User: The target is phosphopantetheinyl transferase from Nonomuraea.

Target sequence: MNRWGSAMVGFAGLSRPQELVGDMRLEEVYTAAERLRSGYGRTLQHWAGRLAGKYAVLRLLGVSATAEHLGQAEVLPRPTANCAKTAVCHTGHPPAVRLAGALRAAAGPGQQIRLSLSHTDGKVLAVAVASARLPEDEDEA

Starting nanobody, numbered sequentially rather than by an antibody scheme: QLQLVESGGGLVQAGGSMRLSCAASRNVINFTVGWHRQAPGKQRELVAKIRFEDPNYADSVKGRFTISRDNTKNTVYLQMNSLKVEDTAVYYCAAYPIFTKKSYWGQGTQVTVSS

Modelled complex:
Amino acid sequence: MNRWGSAMVGFAGLSRPQELVGDMRLEEVYTAAERLRSGYGRTLQHWAGRLAGKYAVLRLLGVSATAEHLGQAEVLPRPTANCAKTAVCHTGHPPAVRLAGALRAAAGPGQQIRLSLSHTDGKVLAVAVASARLPEDEDEA
Amino acid sequence: QLQLVESGGGLVQAGGSMRLSCAASRNVINFTVGWHRQAPGKQRELVAKIRFEDPNYADSVKGRFTISRDNTKNTVYLQMNSLKVEDTAVYYCAAYPIFTKKSYWGQGTQVTVSS
């Protein structure tokens, strides 16, 4: 059992999201919501960040990196409690992970996965951490 | 489709230096790129590899060889210092996508170290 997983994905000099996923089908690797939200950017940074998040989660869970498994780890921003309270979110929401299929089963019922993304010129680093859900943690939805 | 072309090999005296270049036909940012070598009658062995800015070296070349990359030129370099006769080999560039089991190889460049 791993306590954390990490992955780094580069996007500098790439022009199409298919270049990030090689011979895998883009529609298998990314959910429709992920593709919609990733398409707003002028670079592939959002595509690369979500892919890095997916790999970090798979590595955390010890699950092999197939197109199907990557698609089962949905990475989207979620509003914080502060954003919801103010009704104004001027900065990006933090990334959150939604698990489906085999990945949901692998995670187990009492486990919370937290994801952190950071980036430098042309690369995104993702770190995924599993922890027990604590009573004082606020559920953001 | 990825093509790799090595250059910079040749004859050098022991104790000398040489730089090999590996030019890729496209952007290799999400590849591990490395150098392998094969001396006559021996198995091909990893010399050095780099992913992003993180190099890794075989014990036999640590401190003497430096791998680096220039992503703006799609090129990876191997700086070889303090060369020894036992470094004589054909040097191959190889690239490994981080998400598949495929590998891509160049044609090789001869490095000959004379005593």
């Amino acid at each position: 059992m791993n306590r954390w997983g990490s992955a780094m994905v580069g996007f500098a000099g790439l022009s199409r999201p298919q270049e990030l996923v090689g011979d895998m089908r883009l529609e298998e690797v990314y959910t429709a919501a992920e593709r919609l939200r990733s398409g707003y950017g002028r670079t592939l940074q959002h595509w690369a960040g979500r892919l890095a998040g997916k790999y970090a989660v798979l590595r955390l869970l010890g699950v092999s990196a197939t197109a199907e498994h990557l698609g089962q780890a949905e990475v989207l921003p979620r509003p914080t409690a502060n954003c919801a309270k103010t009704a104004v979110c001027h900065t990006g929401h933090p990334p959150a992970v939604r698990l489906a299929g085999a990945l949901r089963a692998a995670a187990g019922p009492g486990q919370q996965i937290r994801l952190s993304l950071s980036h430098t010129d042309g690369k995104v680093l993702a770190v995924a951490v599993a922890s027990a859900r604590l009573p004082e943690d606020e559920d953001e939805a | 489709q990825l093509q790799l072309v090595e250059s910079g090999g040749g004859l050098v005296q022991a104790g000398g230096s040489m730089r090999l270049s590996c030019a890729a036909s496209r952007n290799v940012i999400n590849f591990t790129v490395g150098w392998h070598r094969q001396a006559p009658g021996k198995q091909r062995e990893l010399v050095a590899k780099i992913r992003f800015e993180d190099p890794n070296y075989a014990d036999s070349v640590k401190g003497r060889f430096t791998i680096s990359r220039d992503n703006t030129k799609n090129t990876v370099y191997l700086q070889m210092n303090s060369l020894k006769v036992e470094d004589t080999a054909v040097y191959y560039c190889a690239a490994y996508p981080i998400f598949t089991k495929k590998s891509y190889w160049g044609q090789g460049t001869q490095v000959t170290v004379s005593s």

Model: All structures and binding effects here are computed predictions, not measurements.

User: Characterise the effect of N30V, in the binder's CDR1, on binding to the target.

Model: Strongly unfavourable: predicted binding suffers badly. N30 rests against the target's strand residue G10 and hydrogen-bonds to its backbone. With valine, the binder has no reliable modelled placement. A valine side chain cannot hydrogen-bond, which may remove an anchor. The starting design remains the parent.

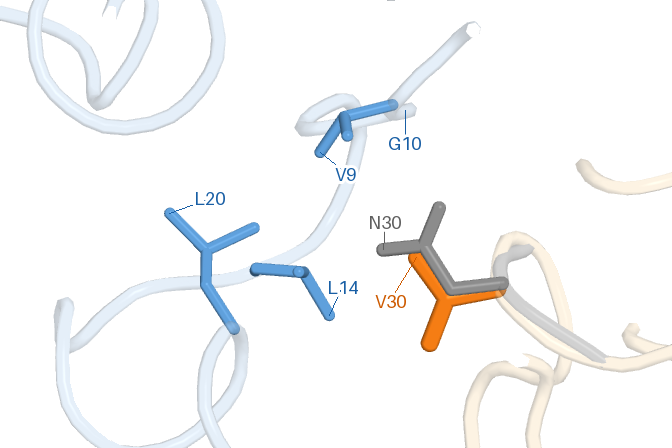
N30V laid onto the parent's pose near target V9, G10, L14 and L20, with the old side chain gray, the new one orange and target residues blue. Throughout, dashed lines are the polar contacts of just the one model drawn; the description keeps to bonds found in a majority of the models.

User: Report the expected binding outcome of F99Y, in CDR3, relative to the parent.

Model: Likely improved. F99 lies against the target's V9 and Y55. Tyrosine keeps the Y55 contact, trades V9 for A7 and R59, and hydrogen-bonds to the backbone of target M8. Its hydroxyl probably helps by tying the ring to a strand while the ring still meets the helical residues. F99Y is carried forward.

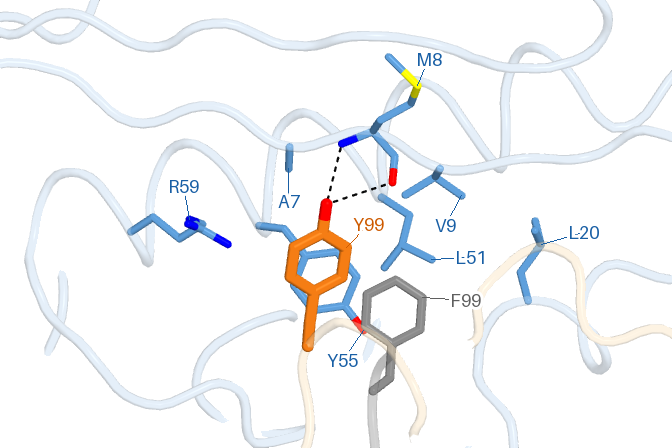
F99Y with target A7, M8, V9, Y55 and R59.

User: Would P97H, also in CDR3, hurt how this binder sticks to the target?

Model: No, it is predicted to help. P97 has no lasting contact with the target, whereas histidine settles against target Y55, and the binder's N30 picks up a contact with target V9. The imidazole ring plausibly suits the aromatic surface of Y55, though removing proline may also let the loop adjust. The parent is now P97H/F99Y.

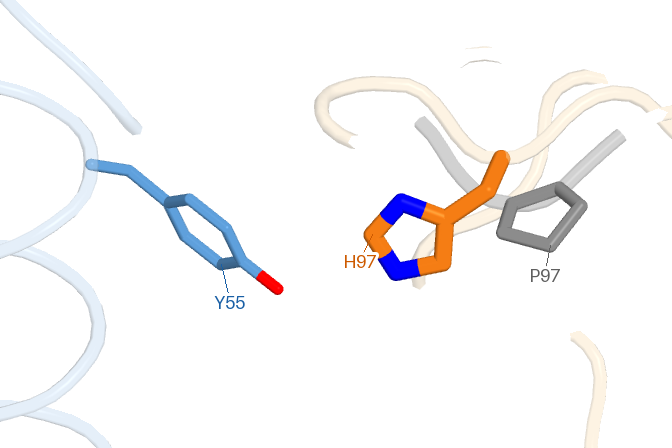
P97H with target Y55.

User: Label the Y96E mutant as gain, loss or neutral with respect to binding.

Model: A predicted gain. Neither tyrosine nor glutamate at this CDR3 position holds a contact with the target. The substitution exchanges a large aromatic group for a negative charge, but the contacts do not explain the benefit. The parent becomes Y96E/P97H/F99Y.

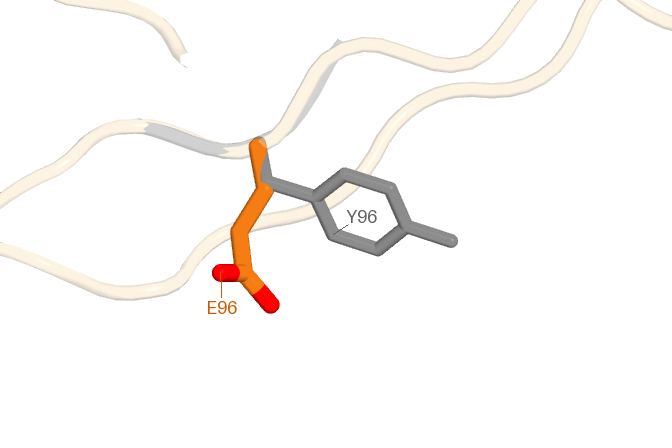
Y96E, with no target residue close enough to draw.

User: What's the binding outcome of Y104F?

Model: No meaningful shift is predicted. Y104, in CDR3, only grazes the target's loop residue D23, and phenylalanine makes no consistent contact. The hydroxyl appears to contribute little in this parent, which is kept.

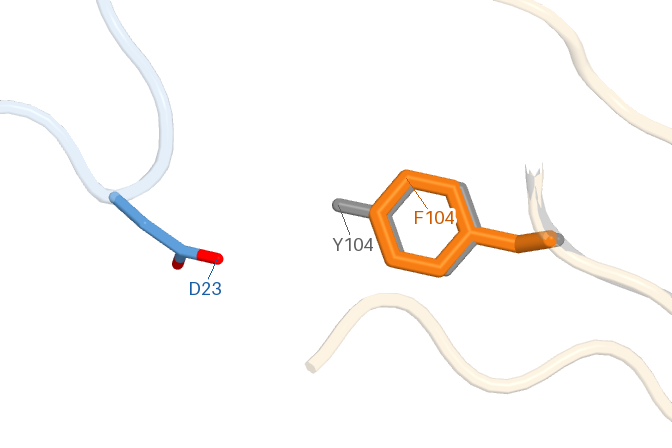
Y104F with target D23.

User: In which direction does S103T push binding?

Model: Nowhere; predicted binding stays about level. Threonine adds a methyl group at this CDR3 position, but neither residue engages the target in a sustained way. The parent keeps S103.

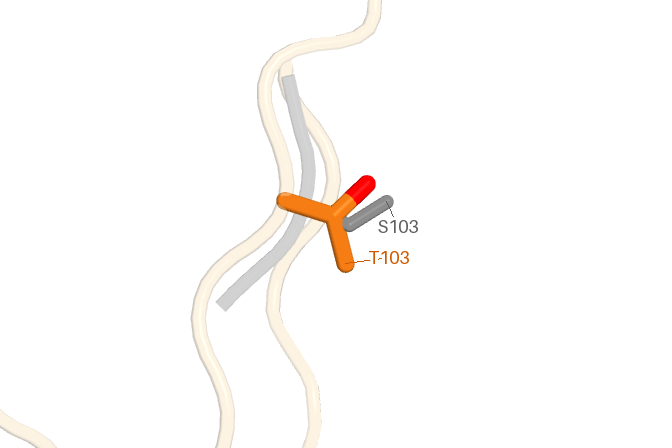
S103T, with no target residue near enough to show.

User: How would you characterise the effect of H97L?

Model: Unfavourable: modelled binding suffers. Histidine's contact with target Y55 gives way to one between leucine and target V21. Elsewhere, the binder's R26 loses a salt bridge to target D23, and its N27 loses a hydrogen bond to the backbone of target E19.

Binder N30 shifts its packing from target V9 to G10, and binder Y104 now touches and hydrogen-bonds to D23. These new contacts apparently do not make up for the lost ones, so H97 stays.

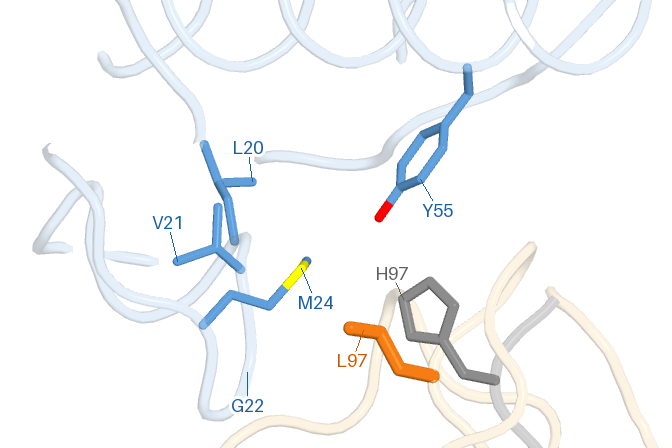
H97L with target L20, V21, G22, M24 and Y55.

User: What is expected of Y99W relative to the parent?

Model: Binding is likely to be severely impaired. Tryptophan still meets target A7, Y55 and R59 and hydrogen-bonds to the M8 backbone, but no longer packs against M8. Binder H97 loses target Y55, and binder N27 loses its bond to target E19. The binder's I29 gains target A12, while its N30 moves from target V9 to G10.

The larger indole may keep its own hydrogen bond at the expense of the surrounding fit. The parent retains Y99.

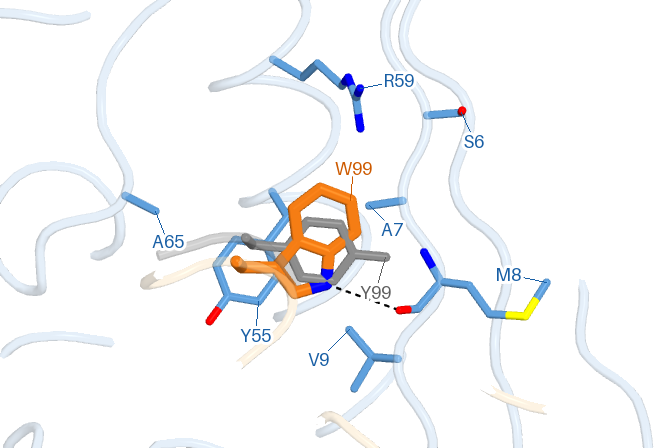
Y99W with target A7, M8, V9, Y55, R59 and A65.

User: Would N30Q weaken the binder's hold on the target?

Model: No, the prediction shows no real effect. Like asparagine, glutamine sits against target V9 and hydrogen-bonds to the G10 backbone. Binder H97 loses its contact with target Y55, and binder Y99 its packing against target M8, without evident net cost. Keeping the amide seems to preserve what matters, despite the extra methylene. The parent is unchanged.

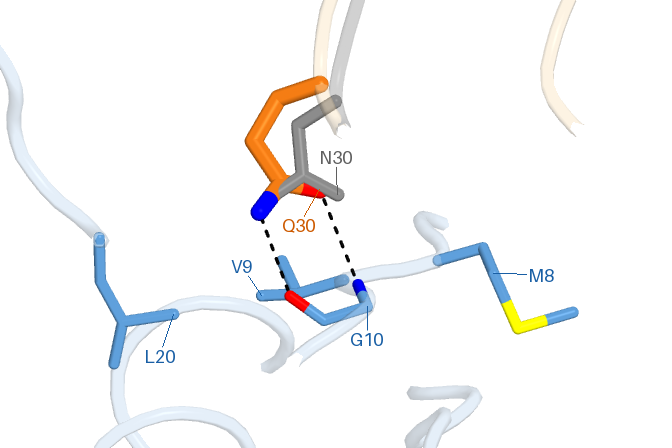
N30Q with target M8, V9, G10 and L20.

User: Is N30T a gain, a loss or neutral?

Model: A large predicted loss. The parent's N30 holds target V9 and the G10 backbone, but the threonine mutant finds no dependable bound arrangement. Threonine can hydrogen-bond, so polarity alone seems insufficient. Its short, branched side chain may be unable to reach where the amide does. N30 stays.

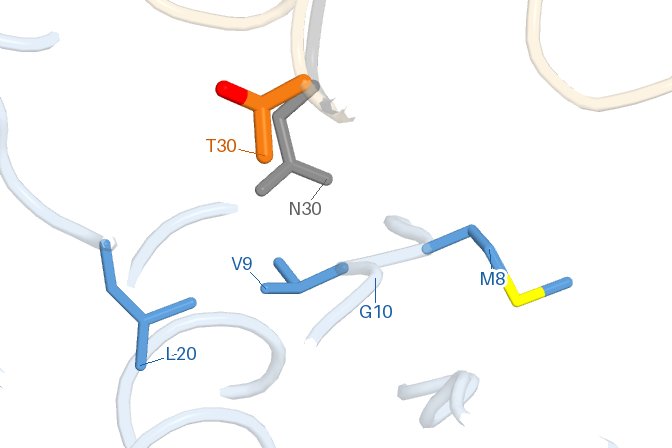
N30T laid onto the parent's pose, with target M8, V9, G10 and L20.

User: What happens to binding with P55A, in the binder's CDR2?

Model: No appreciable change is expected. Neither proline nor alanine keeps in contact with the target, and the backbone restraint of proline seems unnecessary here. The substitution is not carried forward.

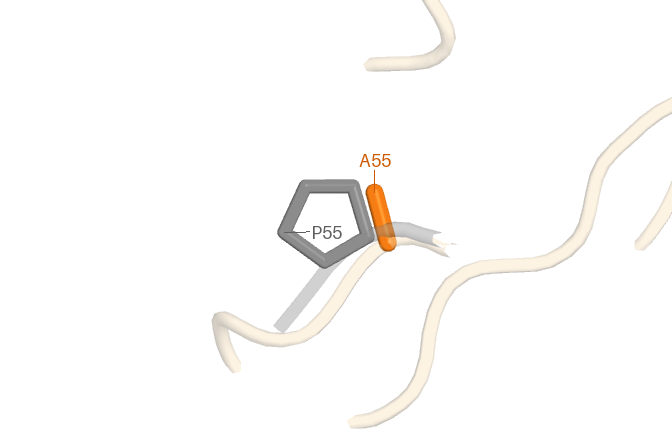
P55A in the binder, with no target residue within drawing range.

User: Which way does Y99F push binding?

Model: Sharply downward, by prediction. Phenylalanine keeps tyrosine's packing against target A7, M8, Y55 and R59, but cannot hydrogen-bond to the M8 backbone. CDR1 changes too: R26 and N27 lose their links to target D23 and E19, I29 gains target A12, and N30 trades target V9 for G10.

Since the two side chains differ only by a hydroxyl, this reversal suggests that its hydrogen bond helps seat the wider interface. Y99 is retained.

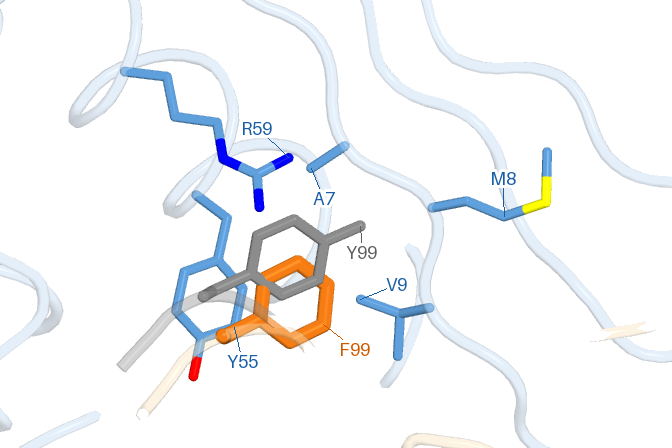
Y99F with target A7, M8, V9, Y55 and R59.

User: Describe the effect of H97M on binding.

Model: Unfavourable: predicted binding weakens. Methionine leaves target Y55 for V21 and G22. Binder N27 loses its bond to target E19, and binder Y99 stops packing against target M8. As with leucine, binder N30 shifts from target V9 to G10, and binder Y104 gains a hydrogen bond to target D23.

Both nonpolar replacements turn toward V21, which may make for a poorer overall fit than histidine provides. The parent keeps H97.

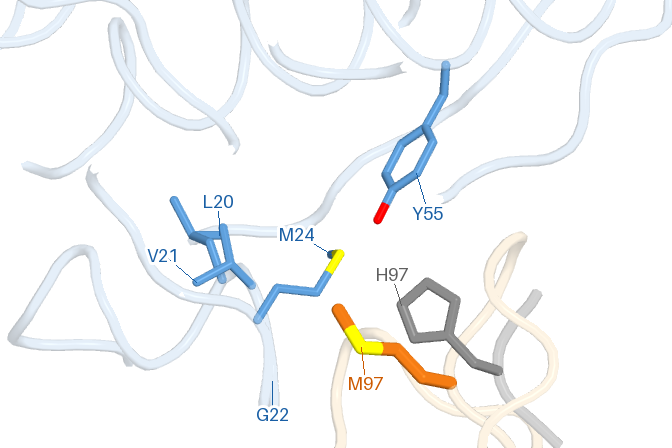
H97M with target L20, V21, G22, M24 and Y55.

User: How is N30S expected to compare with the parent?

Model: Likely much worse. Serine only brushes target M8, V9 and G10, without asparagine's hydrogen bond, probably because it is too short. The effect extends to CDR2, where F52 loses its contact with target K123 and E53 loses its salt bridge to that lysine. Binder R51 also comes close to target R59, bringing like charges together. N30 is kept.

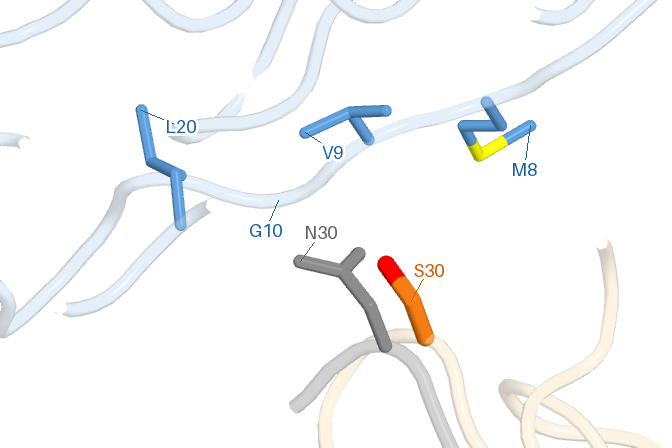
N30S with target M8, V9, G10 and L20.

User: Would Y99V hurt binding?

Model: Yes, it's predicted to hurt a great deal. Tyrosine's packing and its bond to the target's M8 backbone give way to glancing contacts with target M24, L51, Y55, A65 and L70, and the binder shifts position. Its R26 and N27 lose target D23 and E19, its N30 moves from target V9 to G10, and its F52 picks up V9. Valine has no hydroxyl and is probably too small to fill the site. Y99 stays.

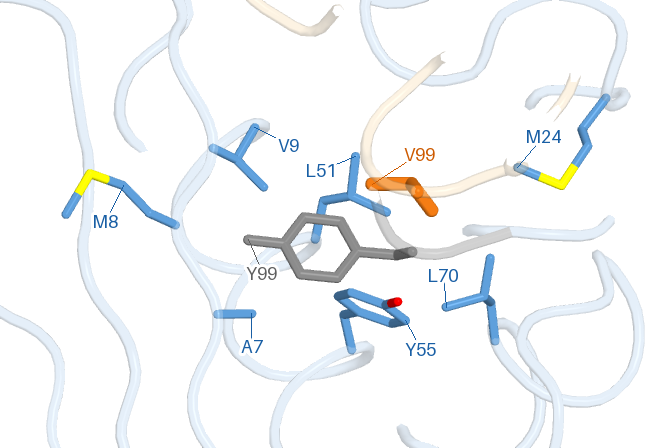
Y99V with target A7, M8, V9, M24, L51, Y55 and L70.

User: Classify N30I as gain, loss or neutral.

Model: A heavy loss in the predictions. Where asparagine meets target V9 and bonds to the G10 backbone, isoleucine leaves the binder without a credible docked position. This echoes valine and suggests that more hydrophobic bulk cannot replace the amide. The parent stands.

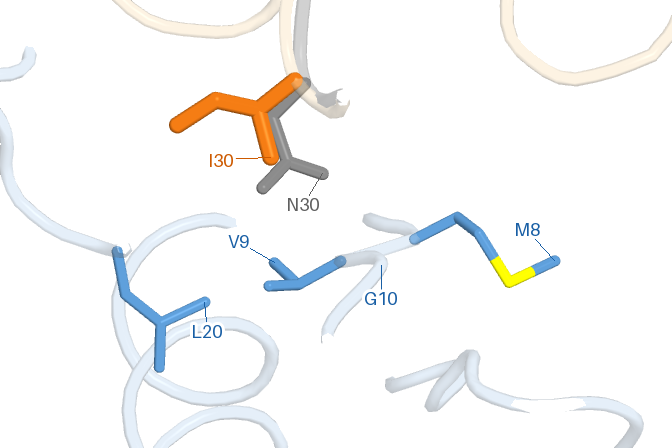
N30I laid onto the parent's pose, with target M8, V9, G10 and L20.

User: What's the outcome for T32V?

Model: No meaningful shift in computed binding. Valine replaces threonine's hydroxyl with a methyl while keeping a similar shape. Neither has a persistent target contact at this CDR1 position, which may explain the tolerance. T32 remains.

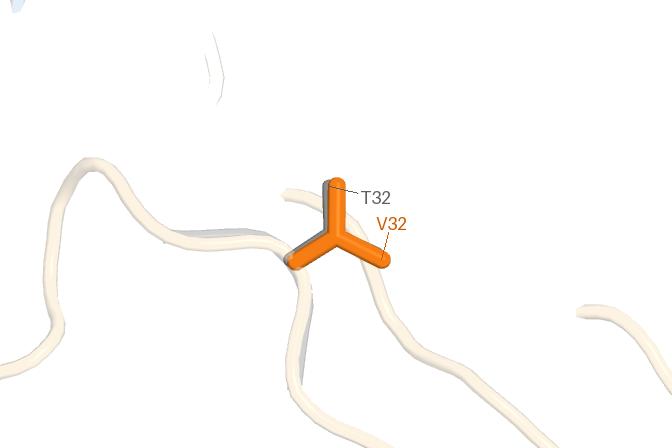
T32V, with no target residue close enough to appear.

User: In which direction does N27L move binding?

Model: Downward, in the prediction. N27, in CDR1, lies against target L14 and hydrogen-bonds to the E19 backbone. Leucine keeps L14 and adds target G13, and binder I29 gains target A12. However, the hydrogen bond disappears, along with the salt bridge from binder R26 to target D23. The added packing seems worth less than those polar links, and the parent keeps N27.

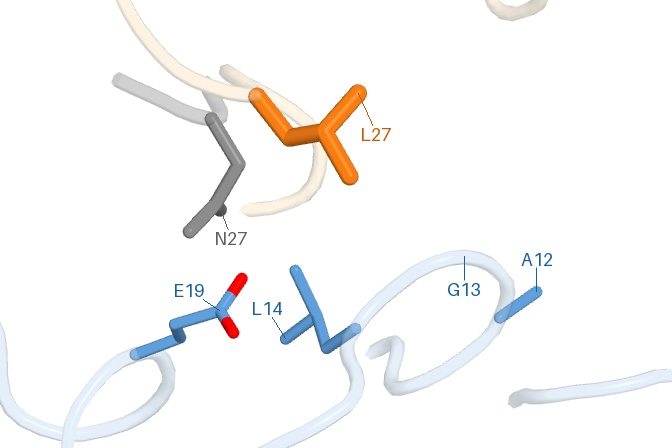
N27L with target A12, G13, L14 and E19.

User: Which design is best overall?

Model: The Y96E/P97H/F99Y mutant, which is predicted to bind far better than the starting design and has a confidently modelled interface.

Its sequence: QLQLVESGGGLVQAGGSMRLSCAASRNVINFTVGWHRQAPGKQRELVAKIRFEDPNYADSVKGRFTISRDNTKNTVYLQMNSLKVEDTAVYYCAAEHIYTKKSYWGQGTQVTVSS

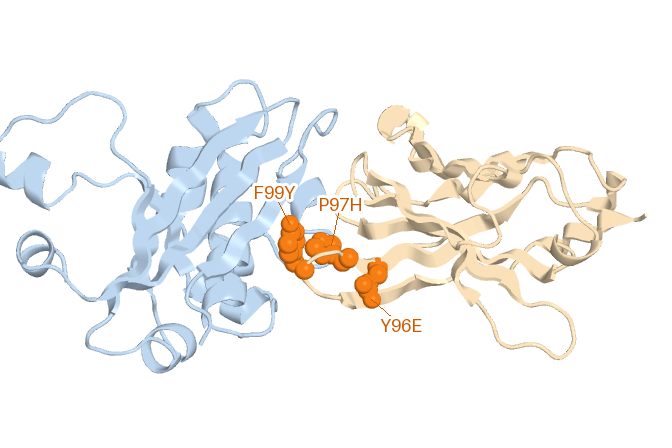
The whole final complex, with the target pale blue, the binder pale orange and the side chains of Y96E/P97H/F99Y as orange spheres.

User: What does this target want from a binder?

Model: The predictions favour side chains that hydrogen-bond to the backbone of the target's strand from A7 to G10. Binder position 30 needs an amide for G10, with asparagine and glutamine doing about equally well. Position 99 does best with tyrosine, which bonds to target M8 while contacting A7 and the helical Y55 and R59.

Around these, they favour histidine at binder position 97, beside target Y55, and asparagine at 27, bonded to target E19. Glutamate is preferred to tyrosine at 96, for reasons the contacts do not show.

The modelled interface also has binder I29 against target G10 and L14, and binder F52 against target M8 and K123. Salt bridges join binder R26 to target D23 and binder E53 to K123, and the backbone of binder Q1 bonds to D23. No mutant tests these binder positions, so their preferences remain open.

The predictions argue against valine, isoleucine, threonine or serine at 30, phenylalanine, tryptophan or valine at 99, leucine or methionine at 97, and leucine at 27. The modest substitutions at binder positions 32, 55, 103 and 104 make little difference. Above all, the predictions favour keeping well-placed hydrogen bonds over trading them for more hydrophobic contact.